Mutating a minibinder against Pelagibacter SecB

The target was the protein-export protein SecB from Pelagibacter.

Target sequence: MPIKHKIIVTYTKDLSVEIPDVETLLLARERISKYKITLDITSKPLKNKMIEVFTKLKYTDVEESKKKALFELLHSTVVEIEDTKIEKNEMKKFILCDLQIEVFPKIREAFVQILRHSGFPEANFSGEIDFNKLYEQRSNQ

Starting binder sequence: DERFSMRIEKENSDDSDKDIYYVRFRTDDGEEEVLYLEFDKKNGKLLRMVEIYESKNGRREVEYEIN

Modelled complex:
């Protein structure tokens, strides 16, 4: 059974776009289709059965270079847990998988708009992540 | 105090027939476990899984057999 919860608020906690110069922008426009996606998920307990969950999306070139464009979006979700007794592994799956499925589509949409406003007007970002598929591969540790 | 973390790195796969991920977890004893995963892009099946352990004294890899 999924954990009963209520999303209280979501917000952009931090946004970073680093494009050092026009030469870097032009190279990034040429290479952005080759960028890798990094998603960092962490959490922090709050009062009153609430948890703040941080989802940071980073999009950057795999090629090592002295200057490169960097895009980061840190999304925060404050969620109230309505169930009274939840096992550690159930909470872990909720935060790292179930909640991410719920919120990531909006994060991806916001990220596309950031790219378009940052000098990539025709940017497409097709970063689909199947959180269930990835989480299922975890060994029982 | 329940703090959980995971990092997903998705490699660019536009020129490949595979989707490649690194998924990093912090274990209960504070160490990091990394899964390297290859999926067939068309049917979504797992093709390869390598478990990577990194410690102060080195790196160890365990490859799982996929049928």
């Amino acid at each position: 059974m999924p954990i009963k919860h209520k999303i209280i608020v979501t917000y952009t906690k931090d946004l970073s776009v680093e494009i050092p110069d026009v030469e870097t922008l032009l190279l990034a426009r040429e290479r952005i289709s080759k960028y890798k996606i990094t998603l960092d998920i962490t959490s922090k307990p709050l009062k009153n059965k609430m948890i703040e969950v941080f989802t940071k999306l980073k999009y950057t070139d795999v090629e090592e270079s002295k200057k490169k464009a960097l895009f980061e979006l840190l999304h925060s979700t404050v969620v109230e847990i309505e169930d009274t007794k939840i096992e550690k592994n159930e909470m872990k799956k909720f935060i790292l998988c179930d909640l991410q499925i719920e919120v990531f589509p909006k994060i991806r949409e916001a990220f596309v708009q950031i790219l378009r406003h940052s000098g990539f007007p025709e940017a497409n970002f097709s970063g689909e992540i199947d959180f269930n598929k990835l989480y299922e591969q975890r060994s029982n540790q | 105090d329940e703090r959980f973390s995971m990092r997903i790195e998705k490699e660019n796969s536009d020129d490949s027939d595979k989707d490649i991920y690194y998924v990093r977890f912090r274990t209960d004893d504070g160490e990091e476990e990394v899964l390297y995963l290859e999926f067939d892009k068309k049917n979504g099946k797992l093709l390869r899984m390598v478990e990577i352990y990194e410690s102060k004294n080195g790196r160890r890899e365990v490859e799982y057999e996929i049928n």

All structures and binding effects described here were computed rather than measured, and they may be mistaken.

The first mutant of the binder combined E2S, E9K and E51D and was predicted to be damaging. Lys9, in the binder's first strand, lay against target Thr38, which Glu9 had only grazed, but Asp51 lacked the hydrogen bond from Glu51 to target Ser139. Loop position 2 made little contact either way. Binder Phe4 also lost its backbone hydrogen bonds to target Ser43. The lost bonds may have outweighed the new packing, and the starting design remained the template.

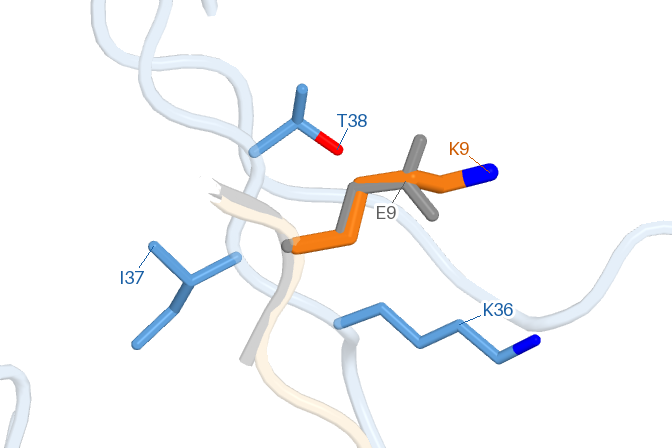
E9K beside target Lys36, Ile37 and Thr38, with the old side chain in gray, the new one in orange and target residues in blue. In every panel, a dashed line is a polar contact in that particular model; the text counts only contacts that most of the models share.

Pairing M6A with F25Y was predicted to be advantageous. In the first strand, Ala6 kept the backbone hydrogen bonding to target Ile41 and the contact with target Leu96, and now packed against Ile41 as well. In the second strand, Phe25 had rested on target Arg138, whereas Tyr25 also reached target Leu96 and Tyr135. Trimming the methionine may have let the neighboring ring settle closer, although the two mutations were not tested separately. This mutant became the template.

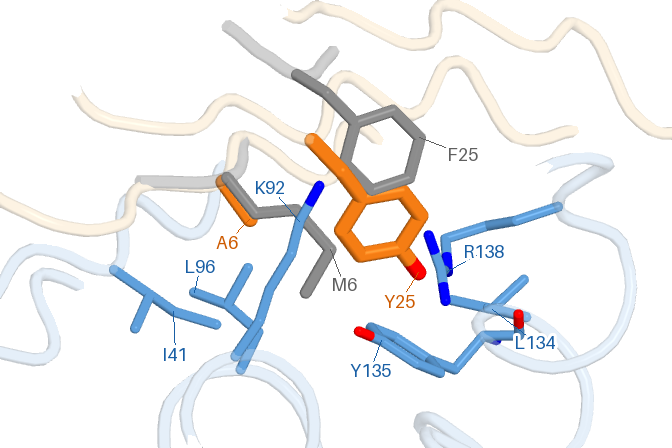
M6A and F25Y among target Ile41, Leu96, Tyr135 and Arg138.

A6M and Y25F, made together with N43D, were predicted to be damaging. Restoring methionine and phenylalanine removed the added packing against target Ile41 and against target Leu96 and Tyr135, respectively. Binder loop position 43 had no lasting contact as either residue, so the result supported the value of Ala6 and Tyr25 as a pair, and both were retained.

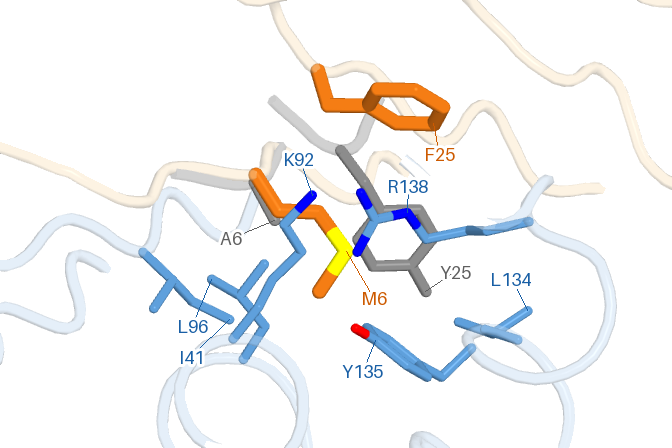
A6M and Y25F near target Ile41, Leu96, Tyr135 and Arg138.

The combination of I8L and E51D was predicted to be severely damaging, and the mutant could not be placed reliably on the target. Binder Ile8 had paired its backbone with target Leu39 while its side chain met target Phe131 and Leu134. Leucine is as hydrophobic as isoleucine, but it branches farther from the backbone and is less inclined to form strands. That difference may have mattered, since binder Glu51 had hardly reached target Ser139, but a contribution from E51D could not be excluded.

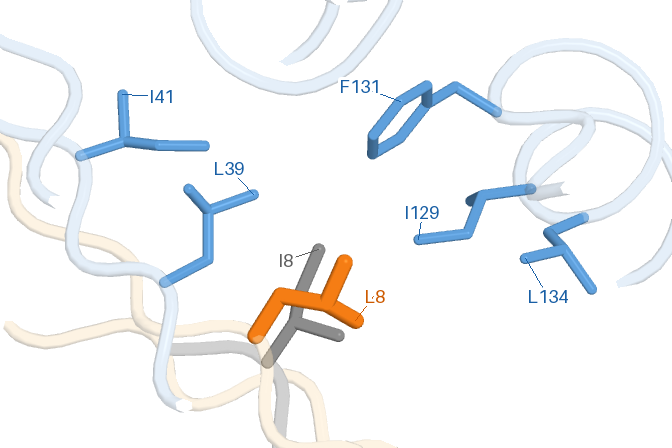
I8L with target Leu39, Ile41, Phe131 and Leu134.

For I8A with E9D, the predicted effect was very damaging, with no dependable binding arrangement. In the template, Ile8 covered target Phe131 and Leu134, while Glu9 lay against target Lys36 and Thr38 and formed a salt bridge with the lysine. Alanine would leave much of the hydrophobic patch uncovered, and aspartate has a shorter reach and favors strands poorly. Either could have undermined the binder's first strand.

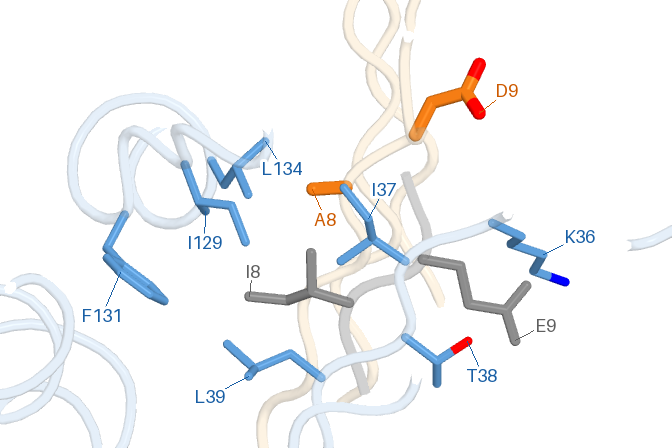
I8A and E9D laid onto the template's pose, near target Lys36, Thr38, Phe131 and Leu134.

A mutant carrying R3K, F4S and Y21L was predicted to be highly damaging, and its position on the target was uncertain. Binder Arg3 had been peripheral, but Phe4 had nestled against Lys88, Met91, Lys92 and Leu96 of a target helix, a surface that a small, polar serine could scarcely cover. Leucine at binder position 21 could not supply the hydrogen bond that Tyr21 had made to the backbone of target Glu128. Loss of the Phe4 ring was a likely cause, though it was not isolated.

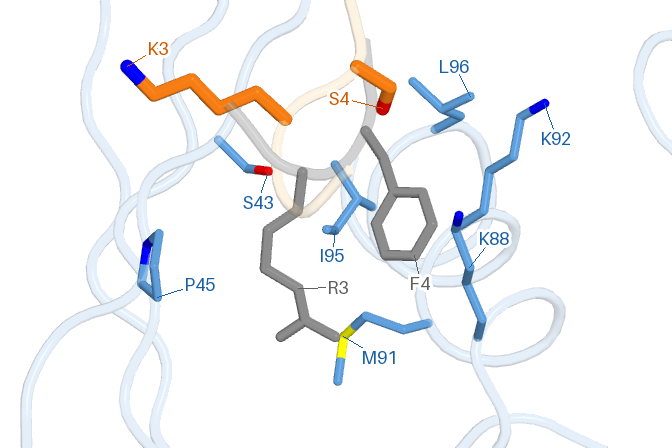
F4S and R3K beside target Ser43, Lys88, Met91, Lys92 and Leu96.

Together, E2W, D14P and T27D were predicted to be advantageous. Where Glu2 had lain against target Thr42, the large ring of Trp2 spread over target Ile51, Lys88 and Met91, and its backbone hydrogen-bonded to target Ser43. Binder Phe4 regained its own backbone bonds to that serine. Loop residue Pro14 settled against target Ser33 and Lys34, where Asp14 had made only glancing contact. In the second strand, Asp27 preserved the threonine's packing against target Lys88 and Lys92 and added a salt bridge to Lys88. Any of these gains could have helped, and all three mutations passed into the new template.

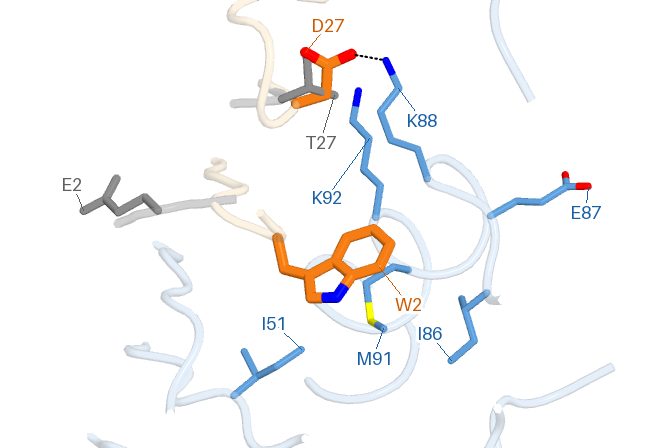
E2W and T27D with target Ile51, Lys88, Met91 and Lys92, the old binder laid onto the new pose.

The triple mutation D1F, R26F and G44Y was predicted to be damaging. At the binder's N terminus, Phe1 reached target Lys49, Ile51, Ile81 and Met91, but binder Trp2 lost both Ile51 and its hydrogen bond to target Ser43, suggesting that the rings competed for one surface. Tyr44 lacked the backbone hydrogen bond that loop residue Gly44 had made to target Lys133, and binder position 26 stayed marginal. The template was kept.

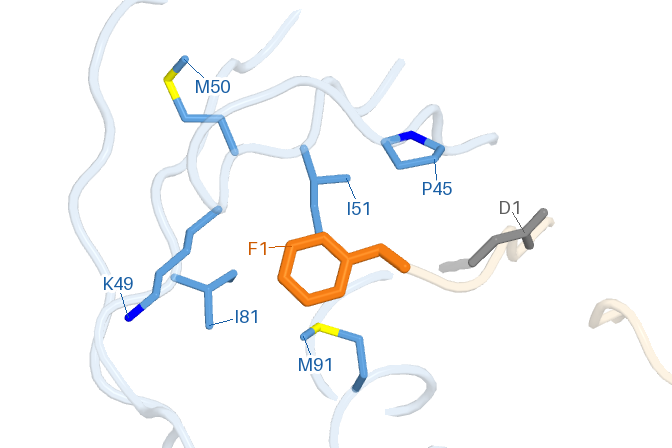
D1F near target Lys49, Ile51, Ile81 and Met91.

S13D, M49K and E65R were predicted to be tolerated as a group. In the binder's fourth strand, Met49 had leaned on target Gln137, and Lys49 instead hydrogen-bonded to that residue's backbone, apparently an even exchange. Binder loop positions 13 and 65 did not engage the target before or after. With no clear gain, the mutations were not carried forward.

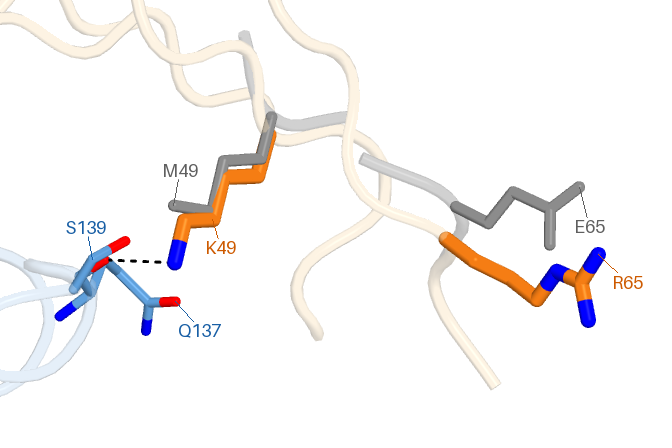
M49K and E65R, with target Gln137 and Ser139.

When M49K was joined by E51L, the pair was predicted to be tolerated. Lys49 both packed against target Gln137 and bonded to its backbone, while Leu51 gave up the glutamate's faint contact with target Ser139. Binder Glu33 lost its salt bridges to target Lys92 and Arg138 without evident net cost, and the template stood.

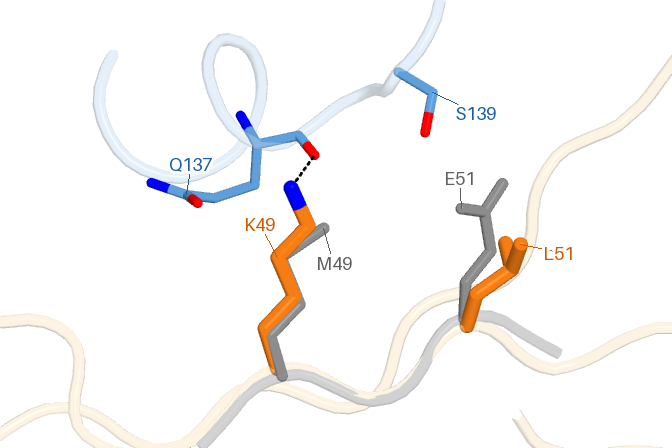
M49K and E51L near target Gln137 and Ser139.

Introducing W2I, F4D and I8E was predicted to be extremely damaging and left no credible model of the complex. The mutations shrank the binder side chain covering target Ile51 and Met91, and put carboxylates where Phe4 had met target Met91, Ile95 and Leu96 and where Ile8 had met target Leu39, Phe131 and Leu134. Burying charge against such nonpolar surfaces is costly, which plausibly explained the result.

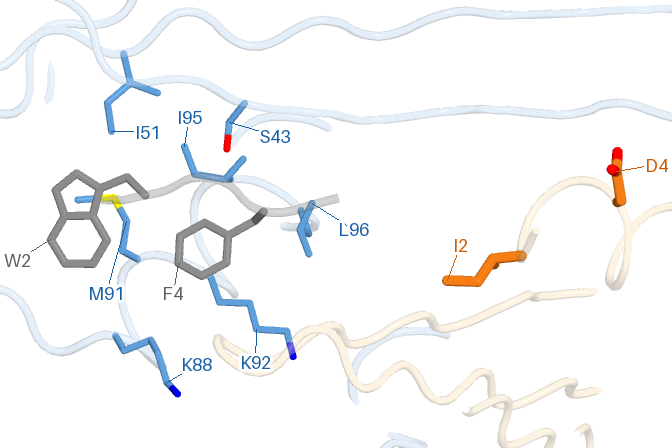
F4D and W2I laid onto the template's pose, among target Ile51, Lys88, Met91, Ile95 and Leu96.

The N12L and Y53L mutant was predicted to be tolerated. Binder loop residue Asn12 had rested only on target Lys34, whereas Leu12 extended to target Ser33, Tyr35, Ile37 and Tyr59 and paired its backbone with Tyr35. Binder position 53 remained out of contact. The contacts did not explain why this broader footprint brought no gain, and neither mutation was adopted.

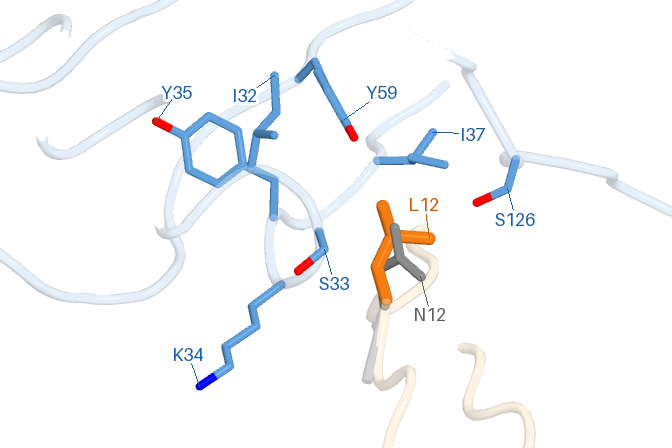
N12L among target Ser33, Lys34, Tyr35, Ile37 and Tyr59.

With M49K and V62T, the prediction was essentially neutral. Lys49 again traded packing against target Gln137 for a hydrogen bond to its backbone, and position 62, in the binder's fifth strand, made no persistent contact as valine or threonine. The template was unchanged.

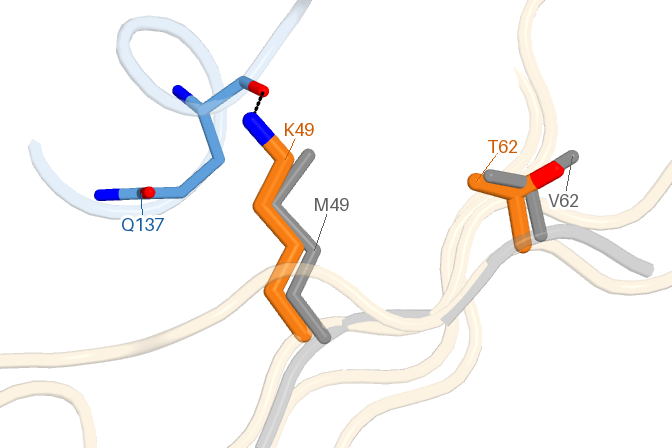
M49K and V62T, with target Gln137.

Combining N12L with M49K was predicted to be tolerated. Leu12 once more reached target Tyr35, Ile37 and Tyr59, and Lys49 bonded to the backbone of target Gln137. These local interactions were thus reproducible, but even together they gave no reason to replace the template.

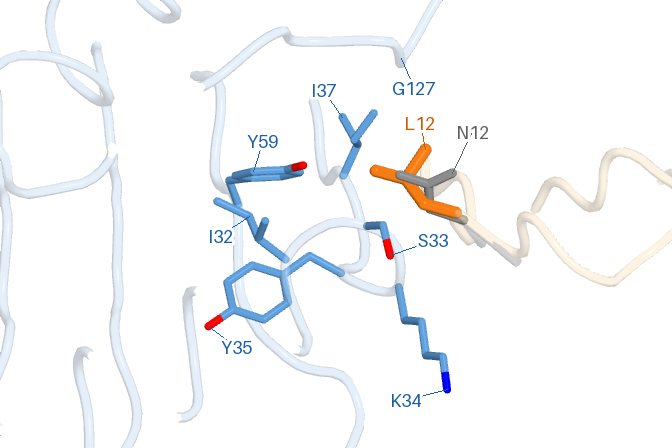
N12L beside target Lys34, Tyr35, Ile37 and Tyr59.

E11V, S13D and D40S were predicted to have little net effect. None of these binder positions, two in a loop and one in the third strand, held a contact with the target in either form. Elsewhere, binder Glu33 lost its salt bridges while binder Asp27 and Asp28 gained bridges to target Lys92 and Lys88, respectively, perhaps in compensation. The mutations were set aside.

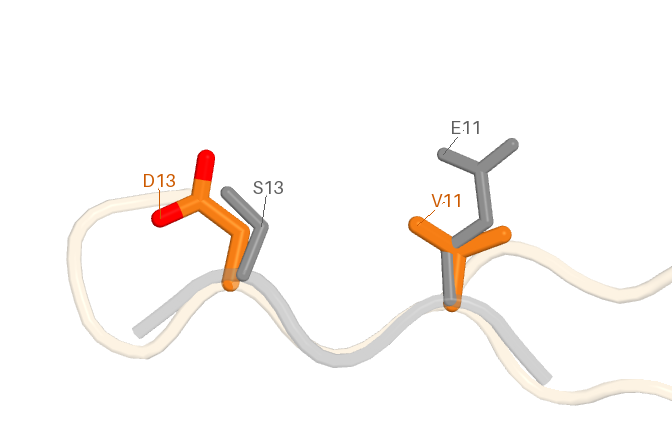
E11V and S13D, with no target residue close enough to be drawn.

The set K10N, N12W and F39L was predicted to be damaging and was not retained. Asn10 preserved the backbone pairing with target Ile37, but lost the lysine's packing against that residue and its hydrogen bond to the backbone of target Glu128. Trp12, unlike leucine at this position, only skimmed target Lys34. In the third strand, Leu39 fell short of target Lys133 and Leu134, against which Phe39 had rested. Contact thinned at every mutated site, so the loss could not be assigned to one.

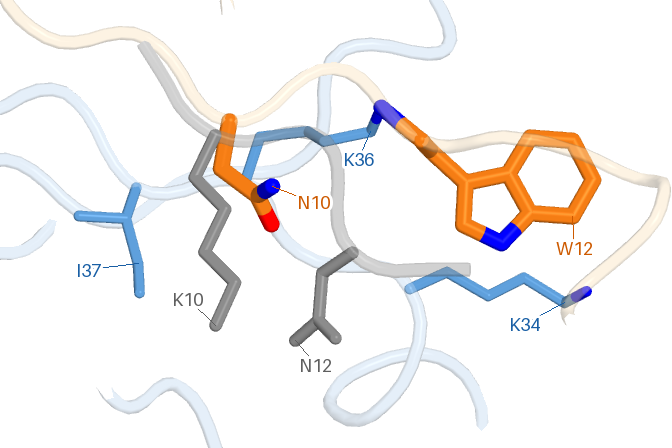
N12W and K10N near target Lys34, Lys36 and Ile37, the old binder laid onto the new pose.

On their own, E11V and S13D were predicted to be tolerated, leaving the template in place. Both binder loop residues again stayed clear of the target. The similar outcome with and without D40S suggested that this mutation had also mattered little.

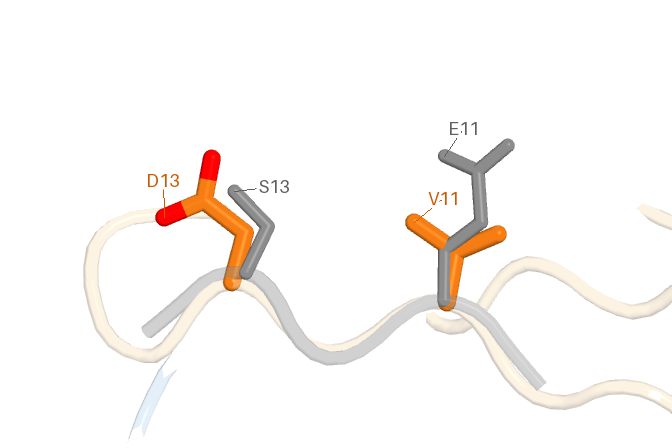
E11V and S13D, with no target residue within drawing range.

F4L, D27L and L35I were together predicted to be strongly damaging. Leu4 kept the backbone bonds to target Ser43 and still touched target Lys92 and Ile95, but lost the phenylalanine's contacts with target Lys88, Met91 and Leu96. Leu27 could not form the aspartate's salt bridge to target Lys88. In the third strand, Ile35 no longer reached target Gln137 and Arg138 as Leu35 had. Preserved backbone bonds at position 4 and hydrophobic replacements were apparently insufficient once the side chains ceased to fit.

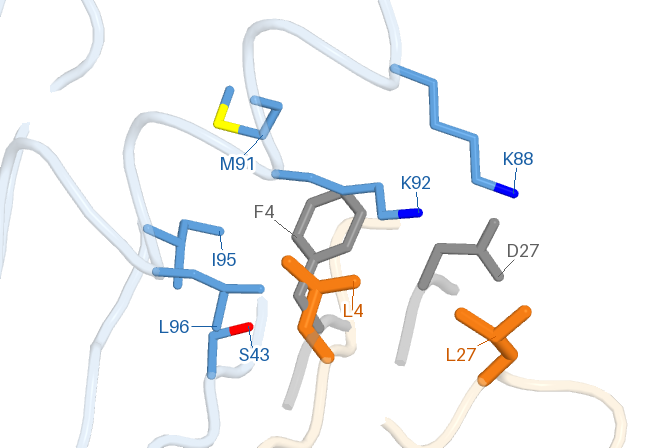
F4L and D27L with target Ser43, Lys88, Met91, Lys92 and Leu96.

The best design was therefore the template carrying E2W, M6A, D14P, F25Y and T27D. It was predicted to be far better than the starting binder, and its interface was modelled with confidence.

Final binder sequence: DWRFSARIEKENSPDSDKDIYYVRYRDDDGEEEVLYLEFDKKNGKLLRMVEIYESKNGRREVEYEIN

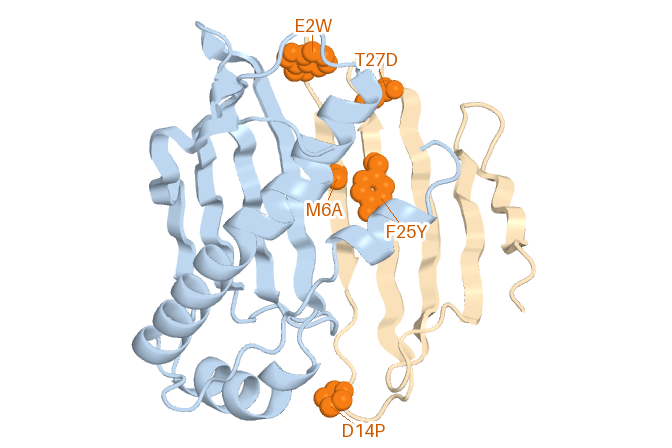
The final complex, with the target in pale blue, the binder in pale orange and side chains that differ from the start as orange spheres.

Overall, the predictions favored a binder whose first strand paired through positions 4, 6, 8 and 10 with target Ser43, Ile41, Leu39 and Ile37. Along that strand they favored phenylalanine at 4 against the target helix bearing Met91, Ile95 and Leu96, and isoleucine at 8 against target Phe131 and Leu134. Every mutant that altered either residue fared far worse, even with leucine, although each carried other mutations too. A small alanine at 6 was favored together with tyrosine at 25, which spanned target Leu96, Tyr135 and Arg138.

Around this core, the preferred binder had tryptophan at 2 over target Ile51 and Met91, proline at 14 beside target Ser33 and Lys34, and aspartate at 27 facing target Lys88, a trio that was gained together. It also retained Lys10 against target Ile37, and Leu35, Phe39 and Gly44 along the target segment from Lys133 to Arg138. Leucine at binder position 12, lysine at 49 and the changes tried at 11 and 13 were accommodated without predicted benefit. The predictions argued against shrinking or charging the hydrophobic anchors, against assuming that leucine and isoleucine were interchangeable, and, more tentatively, against crowding binder Trp2 with a second ring.